The target is an outer membrane protein from Bdellovibrio that contains a beta-barrel domain. Its binding site is a largely hydrophobic stretch of strands beside a polar loop.

Target sequence: MKKFIGTLAMAIGFSCAAQASYVSYDLSGSAGSRDGESYSEIHLGLNYFPVNWFNWRNSIFTQFGSQINTVYGLDTAGLFNYEMYNSSRTLGIELYAGPGLRFASENSNAAFGVAGITFGLGGLRIGGGVQQFQYFEDRKDKNDFTLNKSETQYFITLSGGGSF

Starting design, an 83-residue minibinder: HHHDEEEIAELKEELKNLKPLRDMLAIAAIALAEIAKYKIDKARKGEPVSKIAFRITVDTYHIVRYMYTEVNKQYEEVKRRLQ

Predicted complex (target, then binder):
């Protein structure tokens, strides 16, 4: 019973993925404020759209700033996505929001939510948004002060990439 | 002119994509202009305003205005070809 159900679930999932899915990649930089302190991040991301309104985004990243120890890690997020593009896909807007998980150095494992907007101009995207982190562990800044476990980030982004 | 049904359908589909994009770009430009105005009003009252944040707002407004202008050109051209 369980093996048959598992086989059927895989076949259904494979059929859905073959129908509407696509994969894209990007290299992005972001900068912003985290609880009033400046930070920057660099991401190399893969975006899997099983349907055109949902993006399973996975990225490897580094986060750095003058007051924080450098963080390296992986983000995985499920993003609801709404895009408006011209037919040549050279001009457009993308709205996105959803939950994610961060697995990272410096005790920076966390759950997060993100919402943002990007403006697409050729192969280049500029954007911004808000991200709320809930860290699972105590973290320290460069001065050995404890950072908040609940953290709001306001950010801008610049990115580029392509599709497979 | 020998326009076939495939060409007309493509132009109508392009028009359907361009209209909401143009409208949303206009809304975004208006929102950015209002944010810039709010920052100007704060500065006139002597309240602190980040110069970097204001510059980013204005630059983004200009980018969005450029995108609107380009999308509107495409919208009007498609509309003209359907007439």
């Amino acid at each position: 019973m369980k093996k048959f159900i598992g086989t059927l679930a895989m076949a259904i999932g494979f059929s859905c993925a073959a129908q509407a899915s696509y994969v894209s990649y990007d290299l992005s930089g972001s900068a912003g404020s985290r609880d009033g302190e400046s930070y920057s991040e660099i991401h190399l991301g893969l975006n899997y759209f099983p349907v055109n309104w949902f993006n399973w985004r996975n990225s490897i990243f580094t986060q750095f700033g003058s007051q924080i120890n450098t963080v390296y890690g992986l983000d995985t997020a499920g993003l609801f996505n709404y895009e408006m593009y011209n037919s040549s896909r050279t001009l457009g807007i993308e709205l996105y929001a959803g939950p994610g998980l961060r697995f990272a150095s410096e005790n920076s494992n966390a759950a997060f939510g993100v919402a943002g907007i990007t403006f697409g101009l050729g192969g280049l995207r500029i954007g911004g948004g808000v991200q709320q982190f809930q860290y699972f562990e105590d973290r320290k800044d460069k001065n050995d002060f404890t950072l908040n476990k609940s953290e709001t980030q306001y950010f801008i982004t610049l990115s580029g990439g392509g599709s497979f | 002119h020998h326009h076939d049904e495939e060409e007309i359908a493509e132009l109508k589909e392009e028009l359907k994509n361009l209209k909401p994009l143009r409208d949303m770009l206009a809304i975004a430009a208006i929102a950015l202009a209002e944010i810039a105005k709010y920052k100007i009003d704060k500065a006139r009252k002597g309240e602190p305003v980040s110069k970097i944040a204001f510059r980013i707002t204005v630059d983004t407004y200009h980018i969005v205005r450029y995108m609107y202008t380009e999308v509107n050109k495409q919208y009007e051209e498609v509309k003209r070809r359907l007439q």

The target's strands present Met84, Leu91, Ile93, Phe119, Leu121, Ile126 and Ile156, and its loop carries Asn86 and Ser87. The binder meets this site with two helices, using Leu18, Leu21, Met24, Leu25 and Ala28 on helix 1, and Ile56, Ile63, Val64, Tyr66, Met67, Val71 and Gln74 on helix 2. Each design below is made from the running best and compared with it. All structures and outcomes are computed predictions, untested by experiment.

## Design 1: position 60

Changing Thr60 to Ile on binder helix 2 is predicted to improve binding. Neither side chain keeps a steady hold on the target, so contacts do not explain the gain. Isoleucine is more hydrophobic and generally suits a helix better than threonine, which may help. This design becomes the running best.

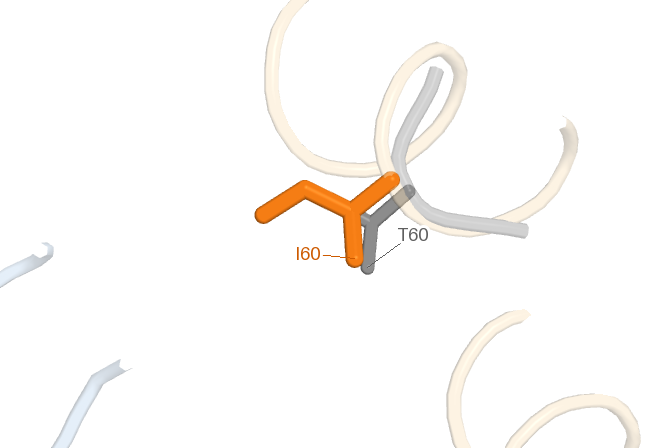
Thr60 to Ile, with the old side chain gray and the new one orange; target residues, blue in close-ups, are too distant to appear here. In every panel, a dashed line is a polar contact in that particular model; the text goes by what most predictions agree on, which may be fewer bonds.

## Design 2: positions 14 and 25

With Glu14 to Met and Leu25 to Tyr, both on helix 1, the modelled interaction gets much weaker. Beforehand, Glu14 rests against the target's Ser87, and Leu25 against its Ile93 and Phe119. The variant cannot be placed reliably, so its contacts are unknown. A larger ring with a polar hydroxyl may fit poorly among hydrophobic residues, but either edit could be responsible. Neither is kept.

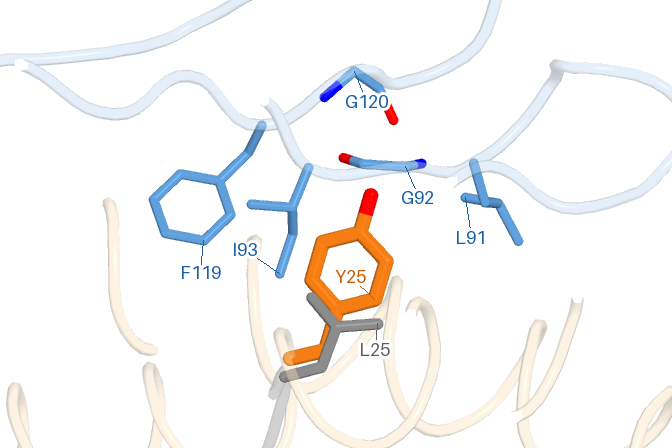
Leu25 to Tyr, laid onto the earlier pose beside target Leu91, Gly92, Ile93, Phe119 and Gly120.

## Design 3: position 21

Leu21 to Val, on helix 1, is predicted to diminish binding sharply. The leucine spans target Met84, Tyr85, Asn86, Gly92 and Ile93, whereas valine leaves the binder without a dependable pose. Shorter and branched close to the backbone, valine probably cannot fill the same space. Leu21 stays.

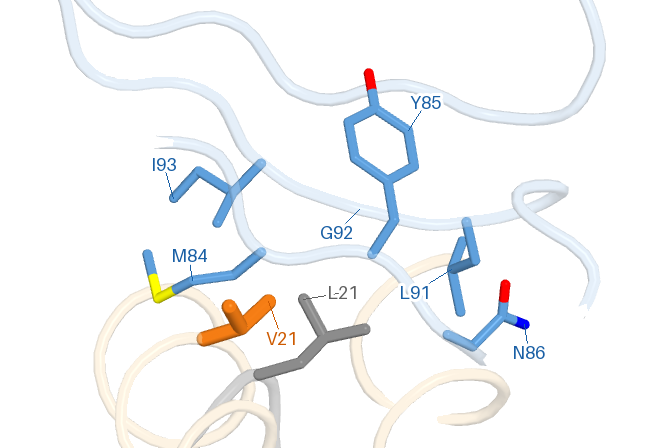
Leu21 to Val among target Met84, Tyr85, Asn86, Leu91, Gly92 and Ile93.

## Design 4: position 25

Changing Leu25 to Pro is predicted to impair binding severely. Leucine lies against target Ile93 and Phe119; with proline, the binder's placement is uncertain. Proline has less reach and lacks a backbone amide hydrogen, so it likely sacrifices packing and distorts helix 1. The edit is dropped.

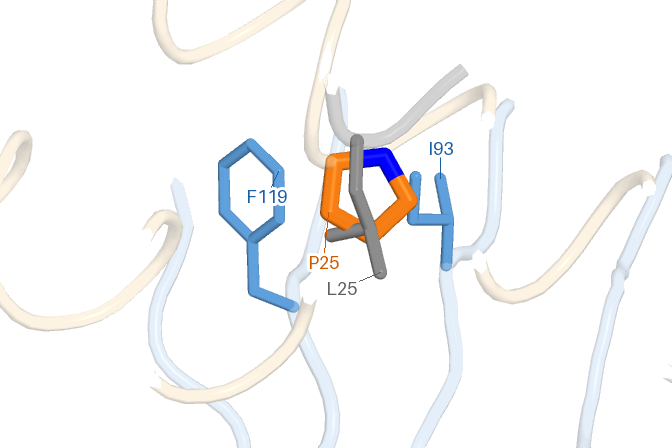
Leu25 to Pro, overlaid on the earlier pose near target Ile93 and Phe119.

## Design 5: positions 18 and 66

Leu18 to Phe on helix 1 comes with Tyr66 to Met on helix 2, and the modelled interaction gets far weaker. In the running best, Leu18 touches target Asn86 and Tyr66 touches target Leu121. No trustworthy arrangement emerges for the variant. A rigid ring might crowd the loop, or methionine might lack tyrosine's broad packing surface, but the effects cannot be separated. Both edits are discarded.

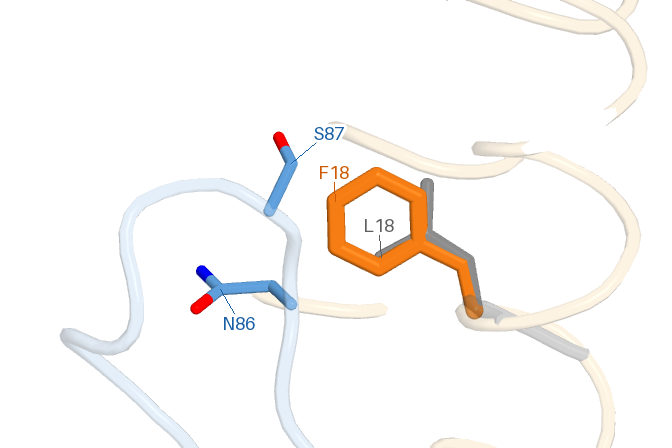
Leu18 to Phe, placed on the earlier pose next to target Asn86 and Ser87.

## Design 6: positions 21 and 64

Together, Leu21 to Met and Val64 to Leu are predicted to diminish binding. On helix 1, Met21 keeps most of leucine's partners but trades target Asn86 for Leu91. On helix 2, Leu64 retains target Phe119 and adds Ile126. Elsewhere, binder Pro20 settles against target Met84, while binder Leu25 loses target Ile93. The longer side chains may disturb neighbouring packing, so new contacts need not mean a better fit. The running best is unchanged.

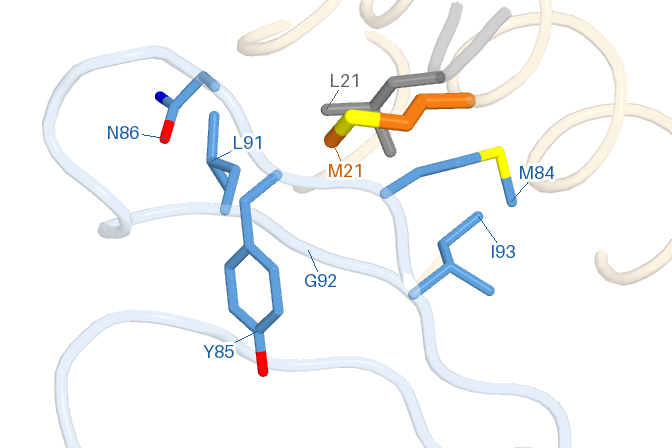
Leu21 to Met with target Met84, Tyr85, Asn86, Leu91, Gly92 and Ile93.

## Design 7: positions 66 and 74

Two helix 2 edits, Tyr66 to Leu and Gln74 to Pro, are predicted to impair binding greatly. The tyrosine lies against target Leu121 and the glutamine hydrogen-bonds to target Asn86; their replacements cannot be located with confidence. Proline cannot make that side-chain bond and may bend the helix, although losing the aromatic ring could also matter. Neither edit is retained.

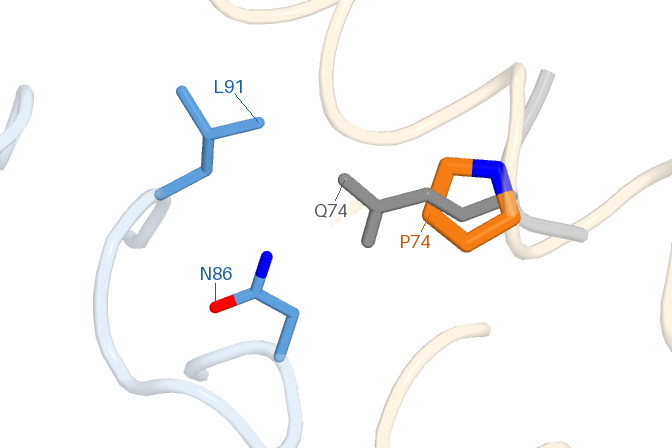
Gln74 to Pro, superimposed on the earlier pose with target Asn86 and Leu91.

## Design 8: positions 20 and 28

After Pro20 to Phe and Ala28 to Phe on helix 1, the modelled interaction gets much weaker. The proline only grazes target Met84, while the small alanine sits against target Phe119. The variant has no convincing bound arrangement. Crowding at binder position 28 is plausible, though the pair does not isolate it. Both edits are left behind.

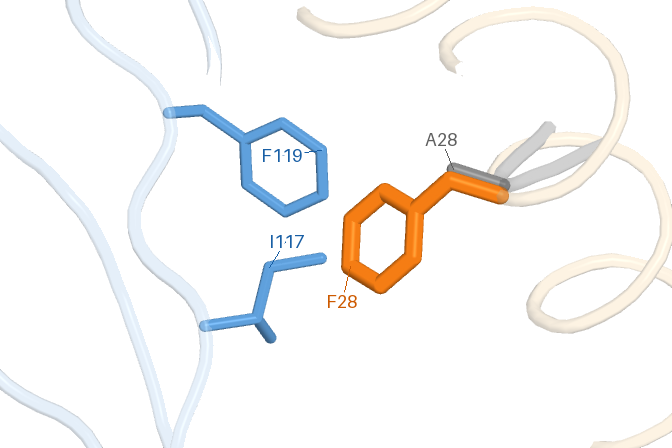
Ala28 to Phe, laid onto the earlier pose beside target Ile117 and Phe119.

## Design 9: positions 24 and 28

Met24 to Asn and Ala28 to Ser, a turn apart on helix 1, are predicted to boost binding. Asn24 keeps methionine's contact with target Met84 but gives up Ile93, and Ser28 still meets target Phe119. Binder Ile60 now reaches target Ile156. Polar residues are not obvious partners for this surface, but compact side chains may let the helices settle more favorably. The credit belongs to the pair, and both enter the running best.

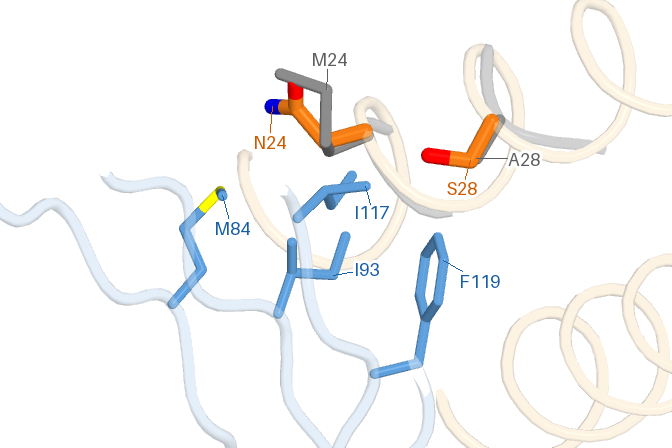
Met24 to Asn and Ala28 to Ser with target Met84, Ile93, Ile117 and Phe119.

## Design 10: position 77

Glu77 to Asp, on helix 2, leaves predicted binding about the same. The edit shortens the side chain while preserving its negative charge, and neither version has a lasting target contact, which probably explains the tolerance. The running best keeps Glu77.

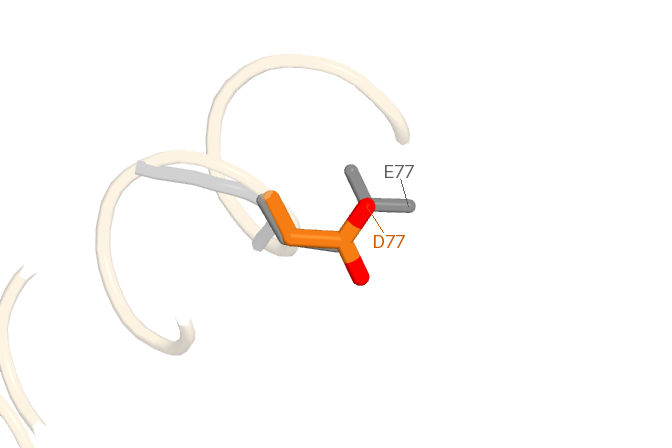
Glu77 to Asp, with no target residue near enough to draw.

## Design 11: position 28

With Ser28 to Met alone, the modelled interaction gets far weaker. Serine touches target Phe119, and methionine extends to Ile93 and Ile117 as well. Binder Met67 gains target Leu121, but binder Leu25 loses target Phe119, and binder Ile60 loses target Ile126 and Ile156. The long side chain seems to act as a wedge, making its own contacts at the expense of packing on both helices. Ser28 stays.

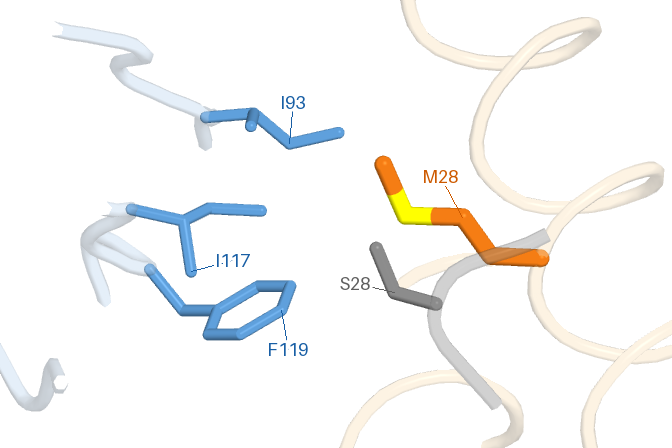
Ser28 to Met beside target Ile93, Ile117 and Phe119.

## Design 12: position 56

Ile56 to Ala, on helix 2, is predicted to leave binding essentially unchanged. Isoleucine rests on target Ile156, which alanine merely brushes. Binder Ile60 also loses that partner, while binder Ile63 gains target Ile126. These shifts may cancel, or target Ile156 may contribute little. The edit is not adopted here.

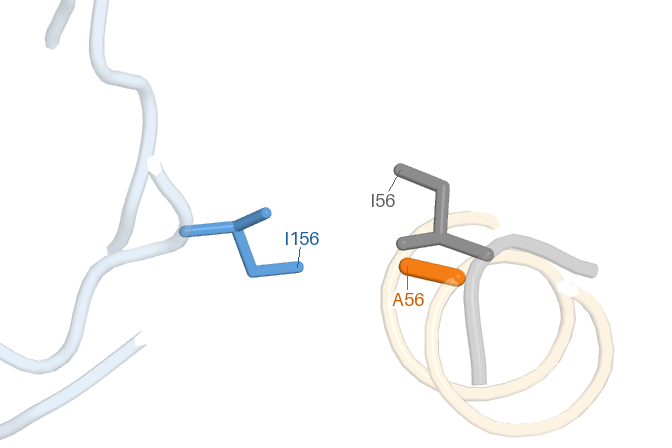
Ile56 to Ala next to target Ile156.

## Design 13: positions 20 and 56

Combining Pro20 to Lys with Ile56 to Ala is predicted to improve binding. Lys20 preserves proline's contact with target Met84 and adds a hydrogen bond to target Tyr82, while Ala56 again only skims target Ile156. Binder Ile60 gains target Phe119, and binder Ile63 gains target Ile126.

Because Ile56 to Ala alone makes little difference, lysine is the likely source of the gain. Its hydrocarbon stem can pack while its amino tip bonds, and removing proline may also steady helix 1. Both edits join the running best.

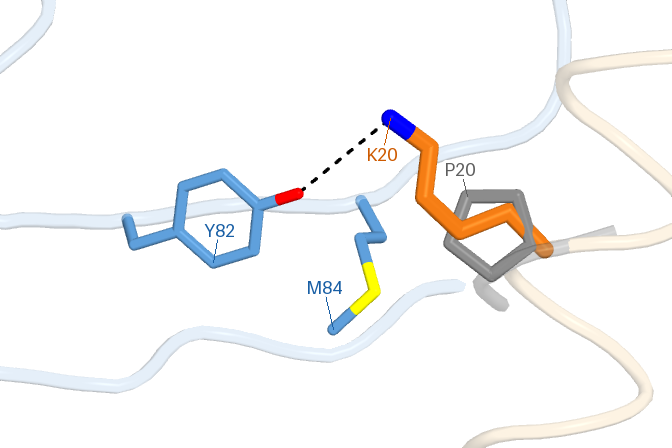
Pro20 to Lys with target Tyr82 and Met84.

## Design 14: positions 24 and 28

Asn24 to Phe and Ser28 to Ile are predicted to diminish binding substantially. Phe24 reaches beyond target Met84 to Ile93 and Leu95, and Ile28 stays on target Phe119. Binder Glu14 gains target Ser87, and binder Met67 swaps target Leu91 for Leu121. However, binder Lys20 loses target Met84, and binder Ile63 loses target Ile126. Extra bulk on helix 1 appears to disrupt the wider fit even though it is hydrophobic. Neither edit is kept.

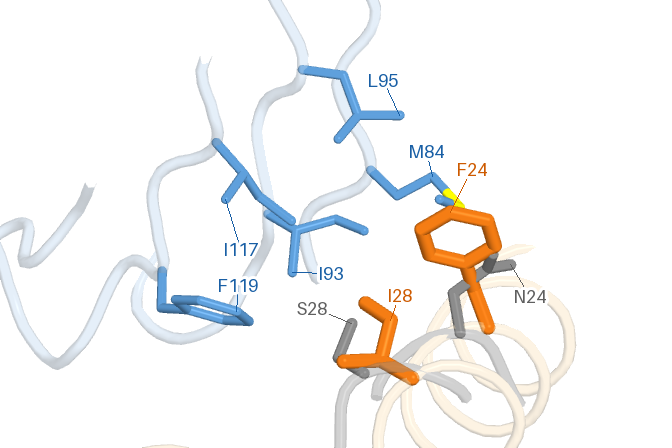
Asn24 to Phe and Ser28 to Ile among target Met84, Ile93, Leu95, Ile117 and Phe119.

## Design 15: positions 5 and 45

With Glu5 to Pro and Lys45 to Arg on helix 1, the modelled interaction stays about as strong. Neither position consistently touches the target, before or after. Proline is often tolerated near the start of a helix, and arginine preserves lysine's charge, which may explain the result. The running best stands.

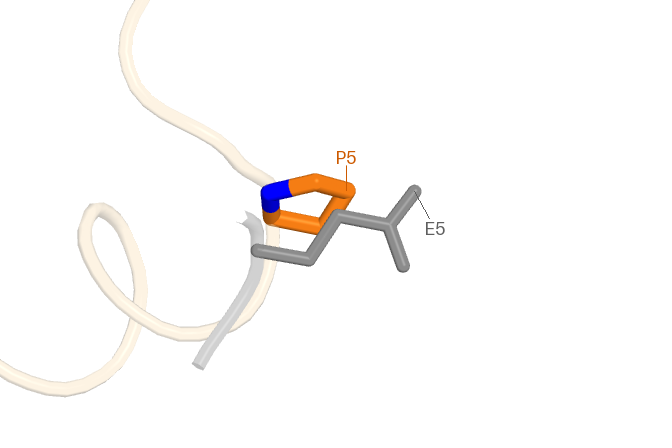
Glu5 to Pro, with no target residue within drawing range.

## What this target wants from a binder

Design 13 is the best overall and is predicted to bind far better than the start. It carries Pro20 to Lys, Met24 to Asn, Ala28 to Ser, Ile56 to Ala and Thr60 to Ile, and its interface is modelled with confidence.

Final sequence: HHHDEEEIAELKEELKNLKKLRDNLAISAIALAEIAKYKIDKARKGEPVSKIAFRATVDIYHIVRYMYTEVNKQYEEVKRRLQ

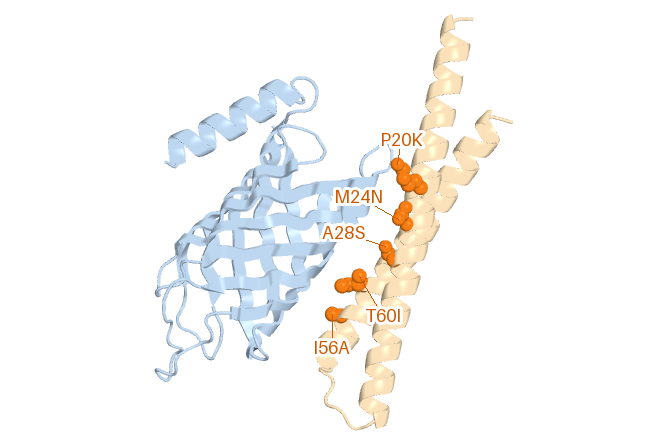
The final complex, with the target pale blue, the binder pale orange and side chains that differ from the start as orange spheres.

The predictions favor a closely fitted hydrophobic centre. On binder helix 1, that means leucine at 21, over target Met84 and Ile93, and leucine at 25, against target Ile93 and Phe119. On helix 2, Ile60, Ile63, Val64, Tyr66, Met67 and Val71 cover the target's Leu91, Phe119, Leu121 and Ile126, though most are not tested individually. Polar side chains complete the interface: binder Glu14, Lys20 and Gln74 hydrogen-bond to target Ser87, Tyr82 and Asn86, respectively.

The predictions also favor compact residues at binder positions 24 and 28, with asparagine and serine the best pair tried, and they tolerate alanine at 56. They argue against bulk at 28, replacing either central leucine, and introducing proline into the helical turns that meet the target. Added contacts appear useful only when the surrounding packing survives.